Biochemist: The target is the flagellar secretion chaperone FliS from Ligilactobacillus: MVYGYGPKAGKADYLKTQVLSASPAKLTSMLFDGAIKSIKLAQIAIEQHEIEKAHNNIMNAENIIYELANSVDTKVEGELPGQLLSLYDFMNSQLQEANIKKDKQKLDRVLDMLTTLSNSWKKIAE

The starting binder is a 124-residue nanobody: AVQLQASGGGFVQPGGSLRLSCAASGFTFSKYGMGWFRQAPGKEREFVSYIWPLFSVAYYEDSVKGRFTISRDNSKNTVYLQMNSLRAEDTATYYCAALKGSKPSESEGDFDYWGQGTQVTVSS

Folding the sequences together gives this model.
């Protein structure tokens, strides 16, 4: 039995292991928070006319939403997996259009959707 | 038989509020996204808002965002539209509609079922 045994293992290594083993709901909530942060940074960059920063932050939000979509368990019975995949697909479509046009209103739309989902996932994680 | 019963319309002064309700029957409500559309005299029916079946995630036509709030109560098979800060240009017949599945739409032609509508009149 070697699990959890390691007389010289640092506290940082243990905490890293705890984060990697976080529940699916907690991991999902962390991804939502990351996407939300990236969208807010993109909005600031648009206001400051920093087009490359806006692009990079929108792309980062899209990549996080791809990760969220890849984490959906399609074997779960019922309508929930399909609804969630369709919602993520819609969000990424809106982000792609927002990036082309630097459209803060479409970014706000996605930000509202992510905030709603993040709140739902935080309740599950409790 | 499928029914969508919209209610709550009426006369209101500019700046006022109304709450519309749409009671659904004859289908599994939790499998349907719900939308509100409106049609002013002499105009095409236009999208107002959409709400997903299970997550209560919603989005709005730009001119109503911040003033209108769509919500649903799956235990009552009812969708609502809270309309605040009403303006004369909000005068229209408001229709609720149901769309099976999880892919949203702003196109009236994609919706499966329609209510009869309720009149909202905003006038001095």

Where does it sit?

Structural biologist: On a helical surface, where the target's hydrophobic Leu80, Leu84, Leu87, Phe90, Met113 and Leu117 lie alongside its polar Glu79, Gln83, Ser86, Arg109 and Asp112. The nanobody's CDR2 loop supplies most of the starting contacts. Numbering is sequential along each chain, with no antibody scheme. Every structure and binding effect we discuss is computed, not measured.

Biochemist: In the first round, would Phe55 to Gly hurt binding?

Structural biologist: Yes, it's predicted to hurt badly. Phe55, in CDR2, rests against the target's Leu80, Leu84, Leu117 and Trp121. Glycine presumably leaves that hydrophobic patch uncovered, though the variant can't be placed reliably. The starting design remains the current lead.

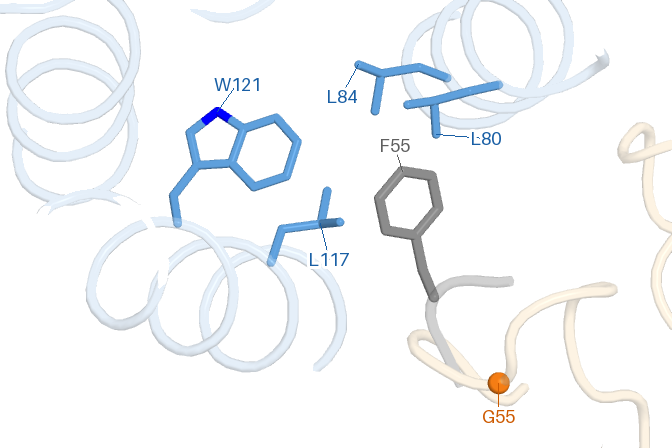
Phe55 to Gly laid onto the earlier pose, with the old side chain gray, the new residue orange, and target Leu80, Leu84, Leu117 and Trp121 blue. Only one of the repeated predictions is pictured each time, with dashes for its possible hydrogen bonds; the text counts only contacts that most of the models share.

Biochemist: If we make Trp52 to Ala and Ser102 to Pro, do we lose affinity?

Structural biologist: Yes, predicted affinity falls, so the pair is dropped. Trp52 in CDR2 contacts the target's Leu87, Phe90 and Met113, while Ser102 in CDR3 hydrogen-bonds to target Gly82 and Ser86. With simultaneous mutations and no dependable pose, I can't blame either alone.

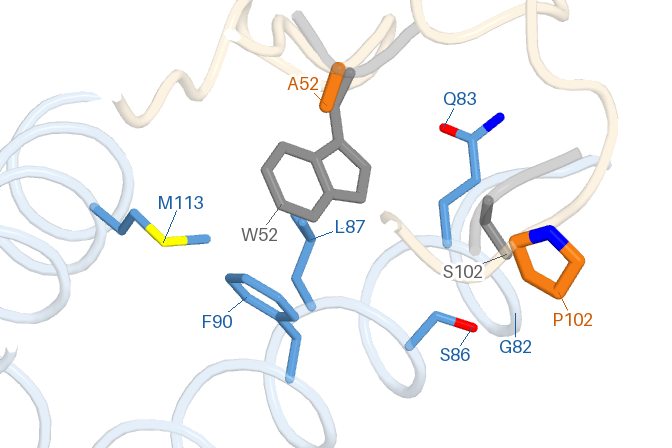
Trp52 to Ala and Ser102 to Pro, with target Gly82, Gln83, Ser86, Leu87, Phe90 and Met113.

Biochemist: What's the expected outcome of Phe55 to Asn with Tyr59 to Trp?

Structural biologist: Likely impaired relative to the current lead, which stays. Asparagine brings a polar amide to a hydrophobic patch, and tryptophan may be too bulky where CDR2's Tyr59 meets the target's Phe90, Arg109 and Met113. Either could be responsible, and the new pose is uncertain.

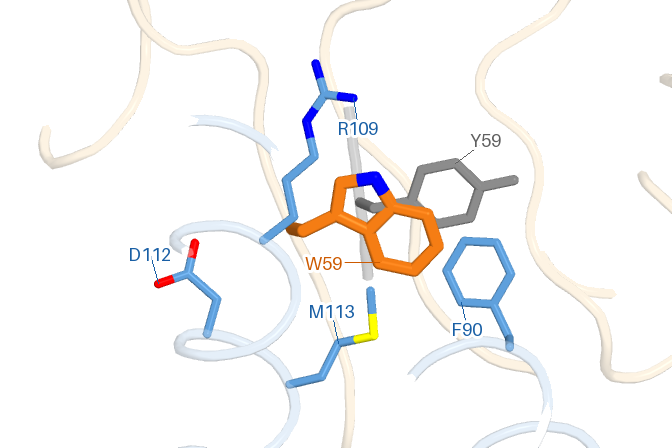
Tyr59 to Trp, with target Phe90, Arg109, Asp112 and Met113.

Biochemist: Would a Val57 to Ser variant lose grip?

Structural biologist: Yes, its modelled grip loosens. This CDR2 valine nestles among the target's Leu87, Met113, Thr116 and Leu117. Serine gives no clear pose, and is probably too small and polar for those neighbours. Valine stays.

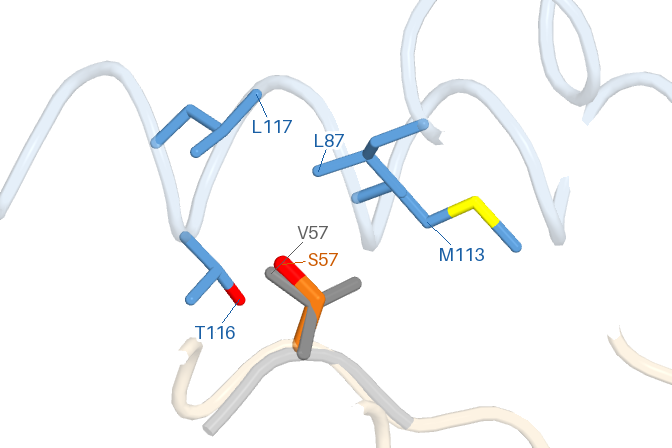
Val57 to Ser, with target Leu87, Met113, Thr116 and Leu117.

Biochemist: Would Tyr59 to Phe leave it binding any differently?

Structural biologist: Yes, more strongly in the prediction, and this becomes the current lead. The ring still meets the target's Phe90, Arg109 and Met113, suggesting that the hydroxyl is unnecessary or costly to bury. Elsewhere, binder Asp62 gains contact with target Gln105, and binder Glu106 forms a salt bridge with target Arg109.

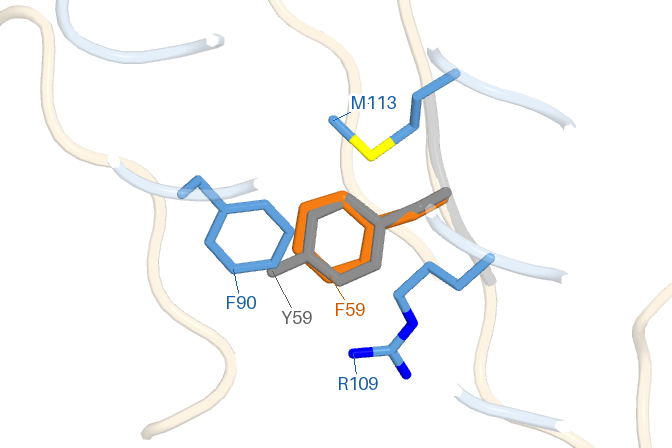
Tyr59 to Phe, with the old binder laid onto the new pose beside target Phe90, Arg109 and Met113.

Biochemist: How does Phe55 to Tyr look for binding?

Structural biologist: Poor; predicted binding deteriorates. In the current lead, Phe55 lies against the target's Tyr14 and Leu117, whereas tyrosine contacts target Ser120 instead. The added hydroxyl may displace the ring from its hydrophobic partners, so phenylalanine stays.

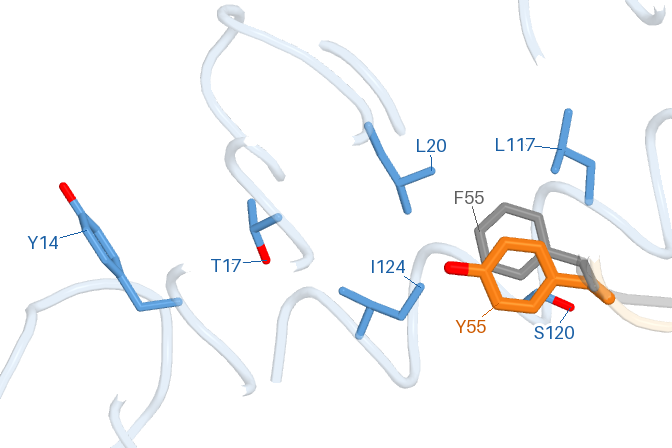
Phe55 to Tyr, with target Tyr14, Thr17, Leu20, Leu117, Ser120 and Ile124.

Biochemist: Would Gly33 to Ala hurt how it sticks?

Structural biologist: Yes, it's predicted to hurt greatly, and glycine is kept. This CDR1 residue has no consistent target contact, and the variant has no trustworthy pose, so contacts don't explain it. Perhaps even a methyl group disturbs how the binding loops fit together.

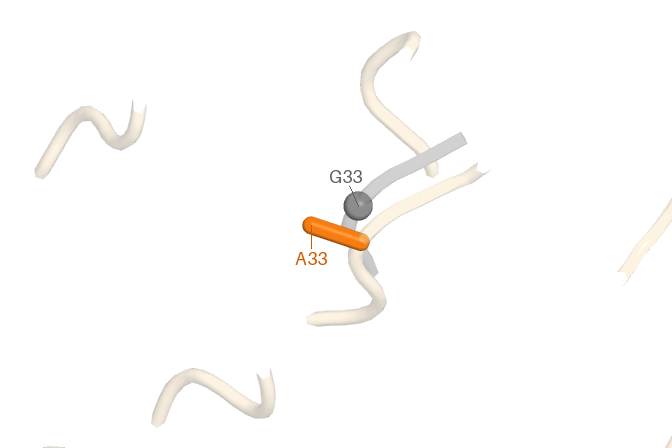
Gly33 to Ala, with no target residue close enough to draw.

Biochemist: With Ser30 to Asn and Leu54 to Ile, do we lose affinity?

Structural biologist: No, computed affinity is about the same. In CDR1, asparagine loses serine's faint contact with target Gln83. In CDR2, isoleucine retains target Leu80 but loses the packing and backbone hydrogen bond to Gln83. Those contacts seem dispensable here, but with no gain, the current lead stands.

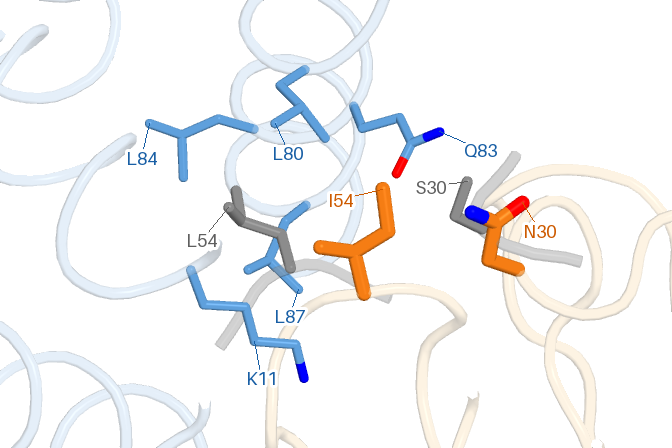
Ser30 to Asn and Leu54 to Ile, with target Lys11, Leu80, Gln83, Leu84 and Leu87.

Biochemist: What should we expect from Phe59 to Arg?

Structural biologist: Binding is likely to be severely impaired, so Phe59 stays. The ring beside the target's Phe90, Arg109 and Met113 gives way to a flexible, positively charged chain. No reliable pose emerges, but lost packing and repulsion from that Arg109 are plausible causes.

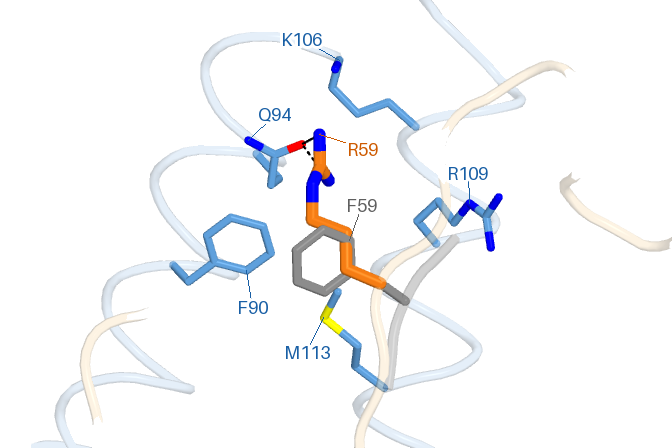
Phe59 to Arg, with target Phe90, Gln94, Lys106, Arg109 and Met113.

Biochemist: Would a Lys31 to Ser variant lose its hold?

Structural biologist: No, its hold is predicted to tighten, making it the current lead. Lysine in CDR1 only grazes target Glu79, while serine hydrogen-bonds to it, so a short donor may fit better. Other contacts shift too. Binder Trp52 trades target Phe90 and Met113 for Leu84, binder Lys103 reaches target Phe90, and binder Leu54 stops packing against target Gln83.

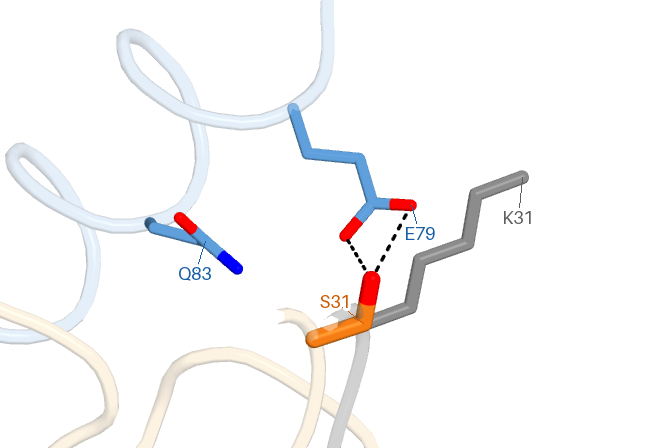
Lys31 to Ser, with target Glu79 and Gln83.

Biochemist: Would it bind any differently with Ser102 to Gly?

Structural biologist: Yes, far more strongly by prediction, and the mutation carries forward. Serine leans on target Gln83 and hydrogen-bonds to Ser86, while glycine merely brushes those two and Leu87. Binder Pro53 gains contact with target Gln83, and binder Lys103 leaves target Phe90. That hardly explains so large a gain. Glycine may let CDR3 adopt a more comfortable backbone shape.

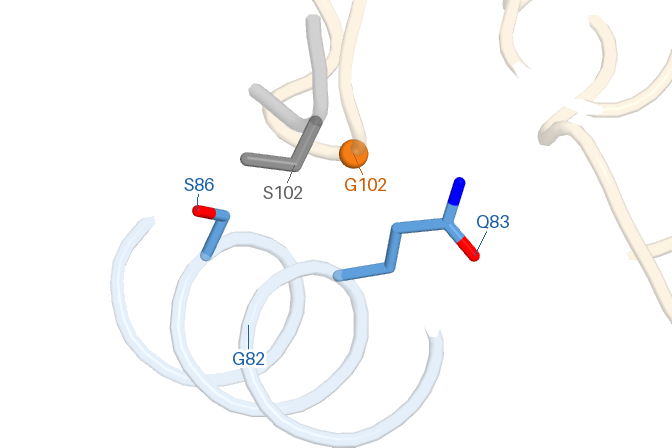
Ser102 to Gly, with target Gly82, Gln83 and Ser86.

Biochemist: How does Trp52 to Ala with Pro104 to Thr look?

Structural biologist: Promising: predicted binding improves, and both join the current lead. Trp52 covers the target's Gln83, Leu84 and Leu87. Alanine scarcely reaches Leu87, but binder Leu54 now packs against all three. In CDR3, Pro104 contacts target Leu87 and Phe90; threonine keeps Phe90 and adds packing and a hydrogen bond with target Ser86. Binder Lys103 loses its salt bridge to target Asp89.

Ala52 also appears in the unfavorable second round, so its partner mutation or the surrounding sequence seems to matter. Neither round isolates it.

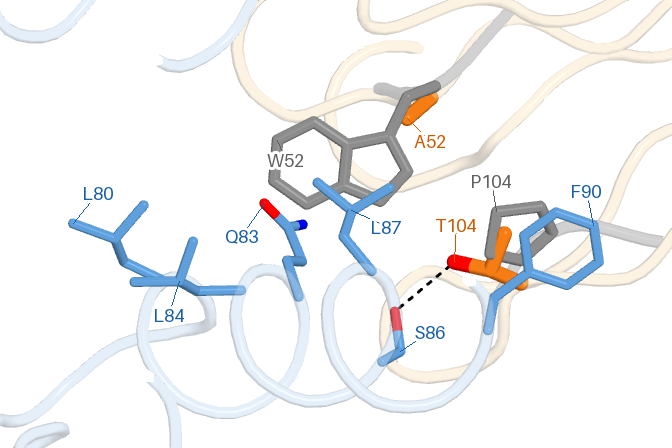
Trp52 to Ala and Pro104 to Thr, with target Leu80, Gln83, Leu84, Ser86, Leu87 and Phe90.

Biochemist: Would Lys100 to Tyr hurt binding?

Structural biologist: No, it's predicted to have no real effect. This CDR3 lysine hardly reaches target Glu79, whereas tyrosine packs against it and hydrogen-bonds to it. The backbone of binder Gly101 also bonds to target Ser86. The cost of stripping water from polar groups may offset these additions. The current lead stands.

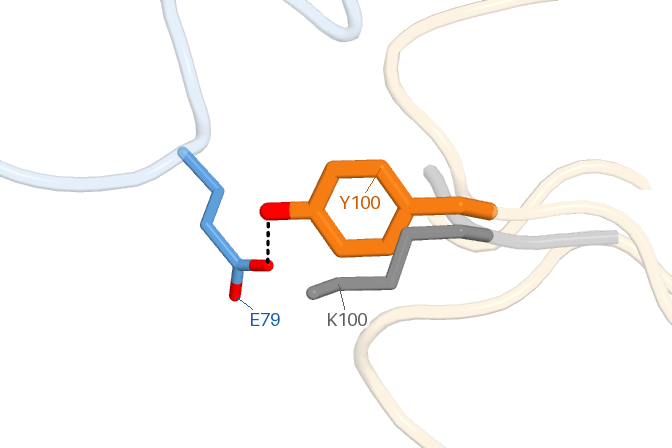
Lys100 to Tyr, with target Glu79.

Biochemist: If we make Lys103 to Arg, does affinity drop?

Structural biologist: No, expected affinity is kept, without a gain, so lysine stays. Both positive side chains just skim target Ser86 from CDR3. The backbone bond from binder Gly101 to that serine appears here too, again without evident benefit.

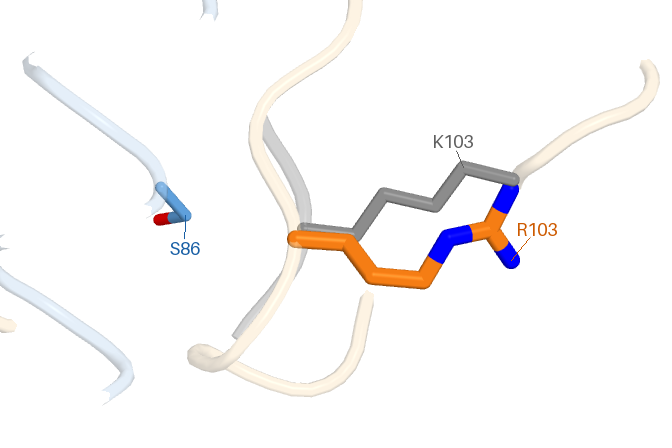
Lys103 to Arg, with target Ser86.

Biochemist: What's the expected outcome of Gly101 to Ala?

Structural biologist: Likely much worse than the current lead, so it isn't kept. Gly101 in CDR3 lightly touches target Gln83, but with alanine the nanobody takes a different pose, placing that residue against target Asn70. The loop may need glycine's small size or backbone freedom.

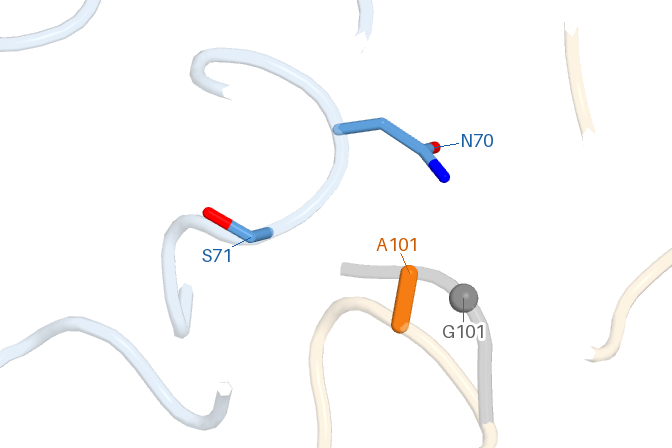
Gly101 to Ala, with the old binder laid onto the new pose beside target Asn70 and Ser71.

Biochemist: Which design comes out best overall?

Structural biologist: The one combining Lys31 to Ser, Trp52 to Ala, Tyr59 to Phe, Ser102 to Gly and Pro104 to Thr. It is predicted to bind far better than the start, with a confidently modelled interface.

Its sequence is: AVQLQASGGGFVQPGGSLRLSCAASGFTFSSYGMGWFRQAPGKEREFVSYIAPLFSVAFYEDSVKGRFTISRDNSKNTVYLQMNSLRAEDTATYYCAALKGGKTSESEGDFDYWGQGTQVTVSS

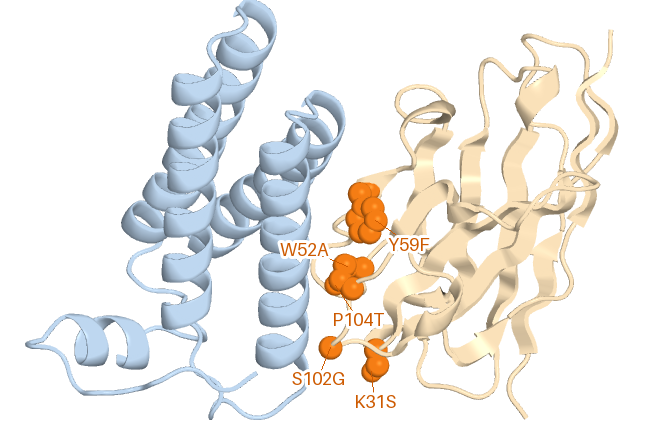
The whole final complex, with the target pale blue, the binder pale orange and side chains that differ from the start as orange spheres.

Biochemist: So what does this target want from a binder?

Structural biologist: The predictions favor a hydrophobic CDR2 face. Binder Leu54 covers target Leu80, Leu84 and Leu87, and binder Phe55 meets target Leu117, Ser120 and Ile124. Binder Val57 sits among target Leu87, Met113 and Leu117, with binder Phe59 against target Phe90, Arg109 and Met113.

Around that core, they favor short hydrogen-bonding side chains: binder Ser31 for target Glu79, and binder Thr104, introduced together with Ala52, for target Ser86. Modelled salt bridges join binder Lys65 to target Asp108 and Asp112, and binder Glu106 to target Arg109, though no round tests them.

Within the binder, the predictions also favor glycine at 33, 101 and 102, despite little direct contact. They argue against removing the ring at 55, adding a hydroxyl at 55 or 59, putting serine at 57 or placing arginine at 59.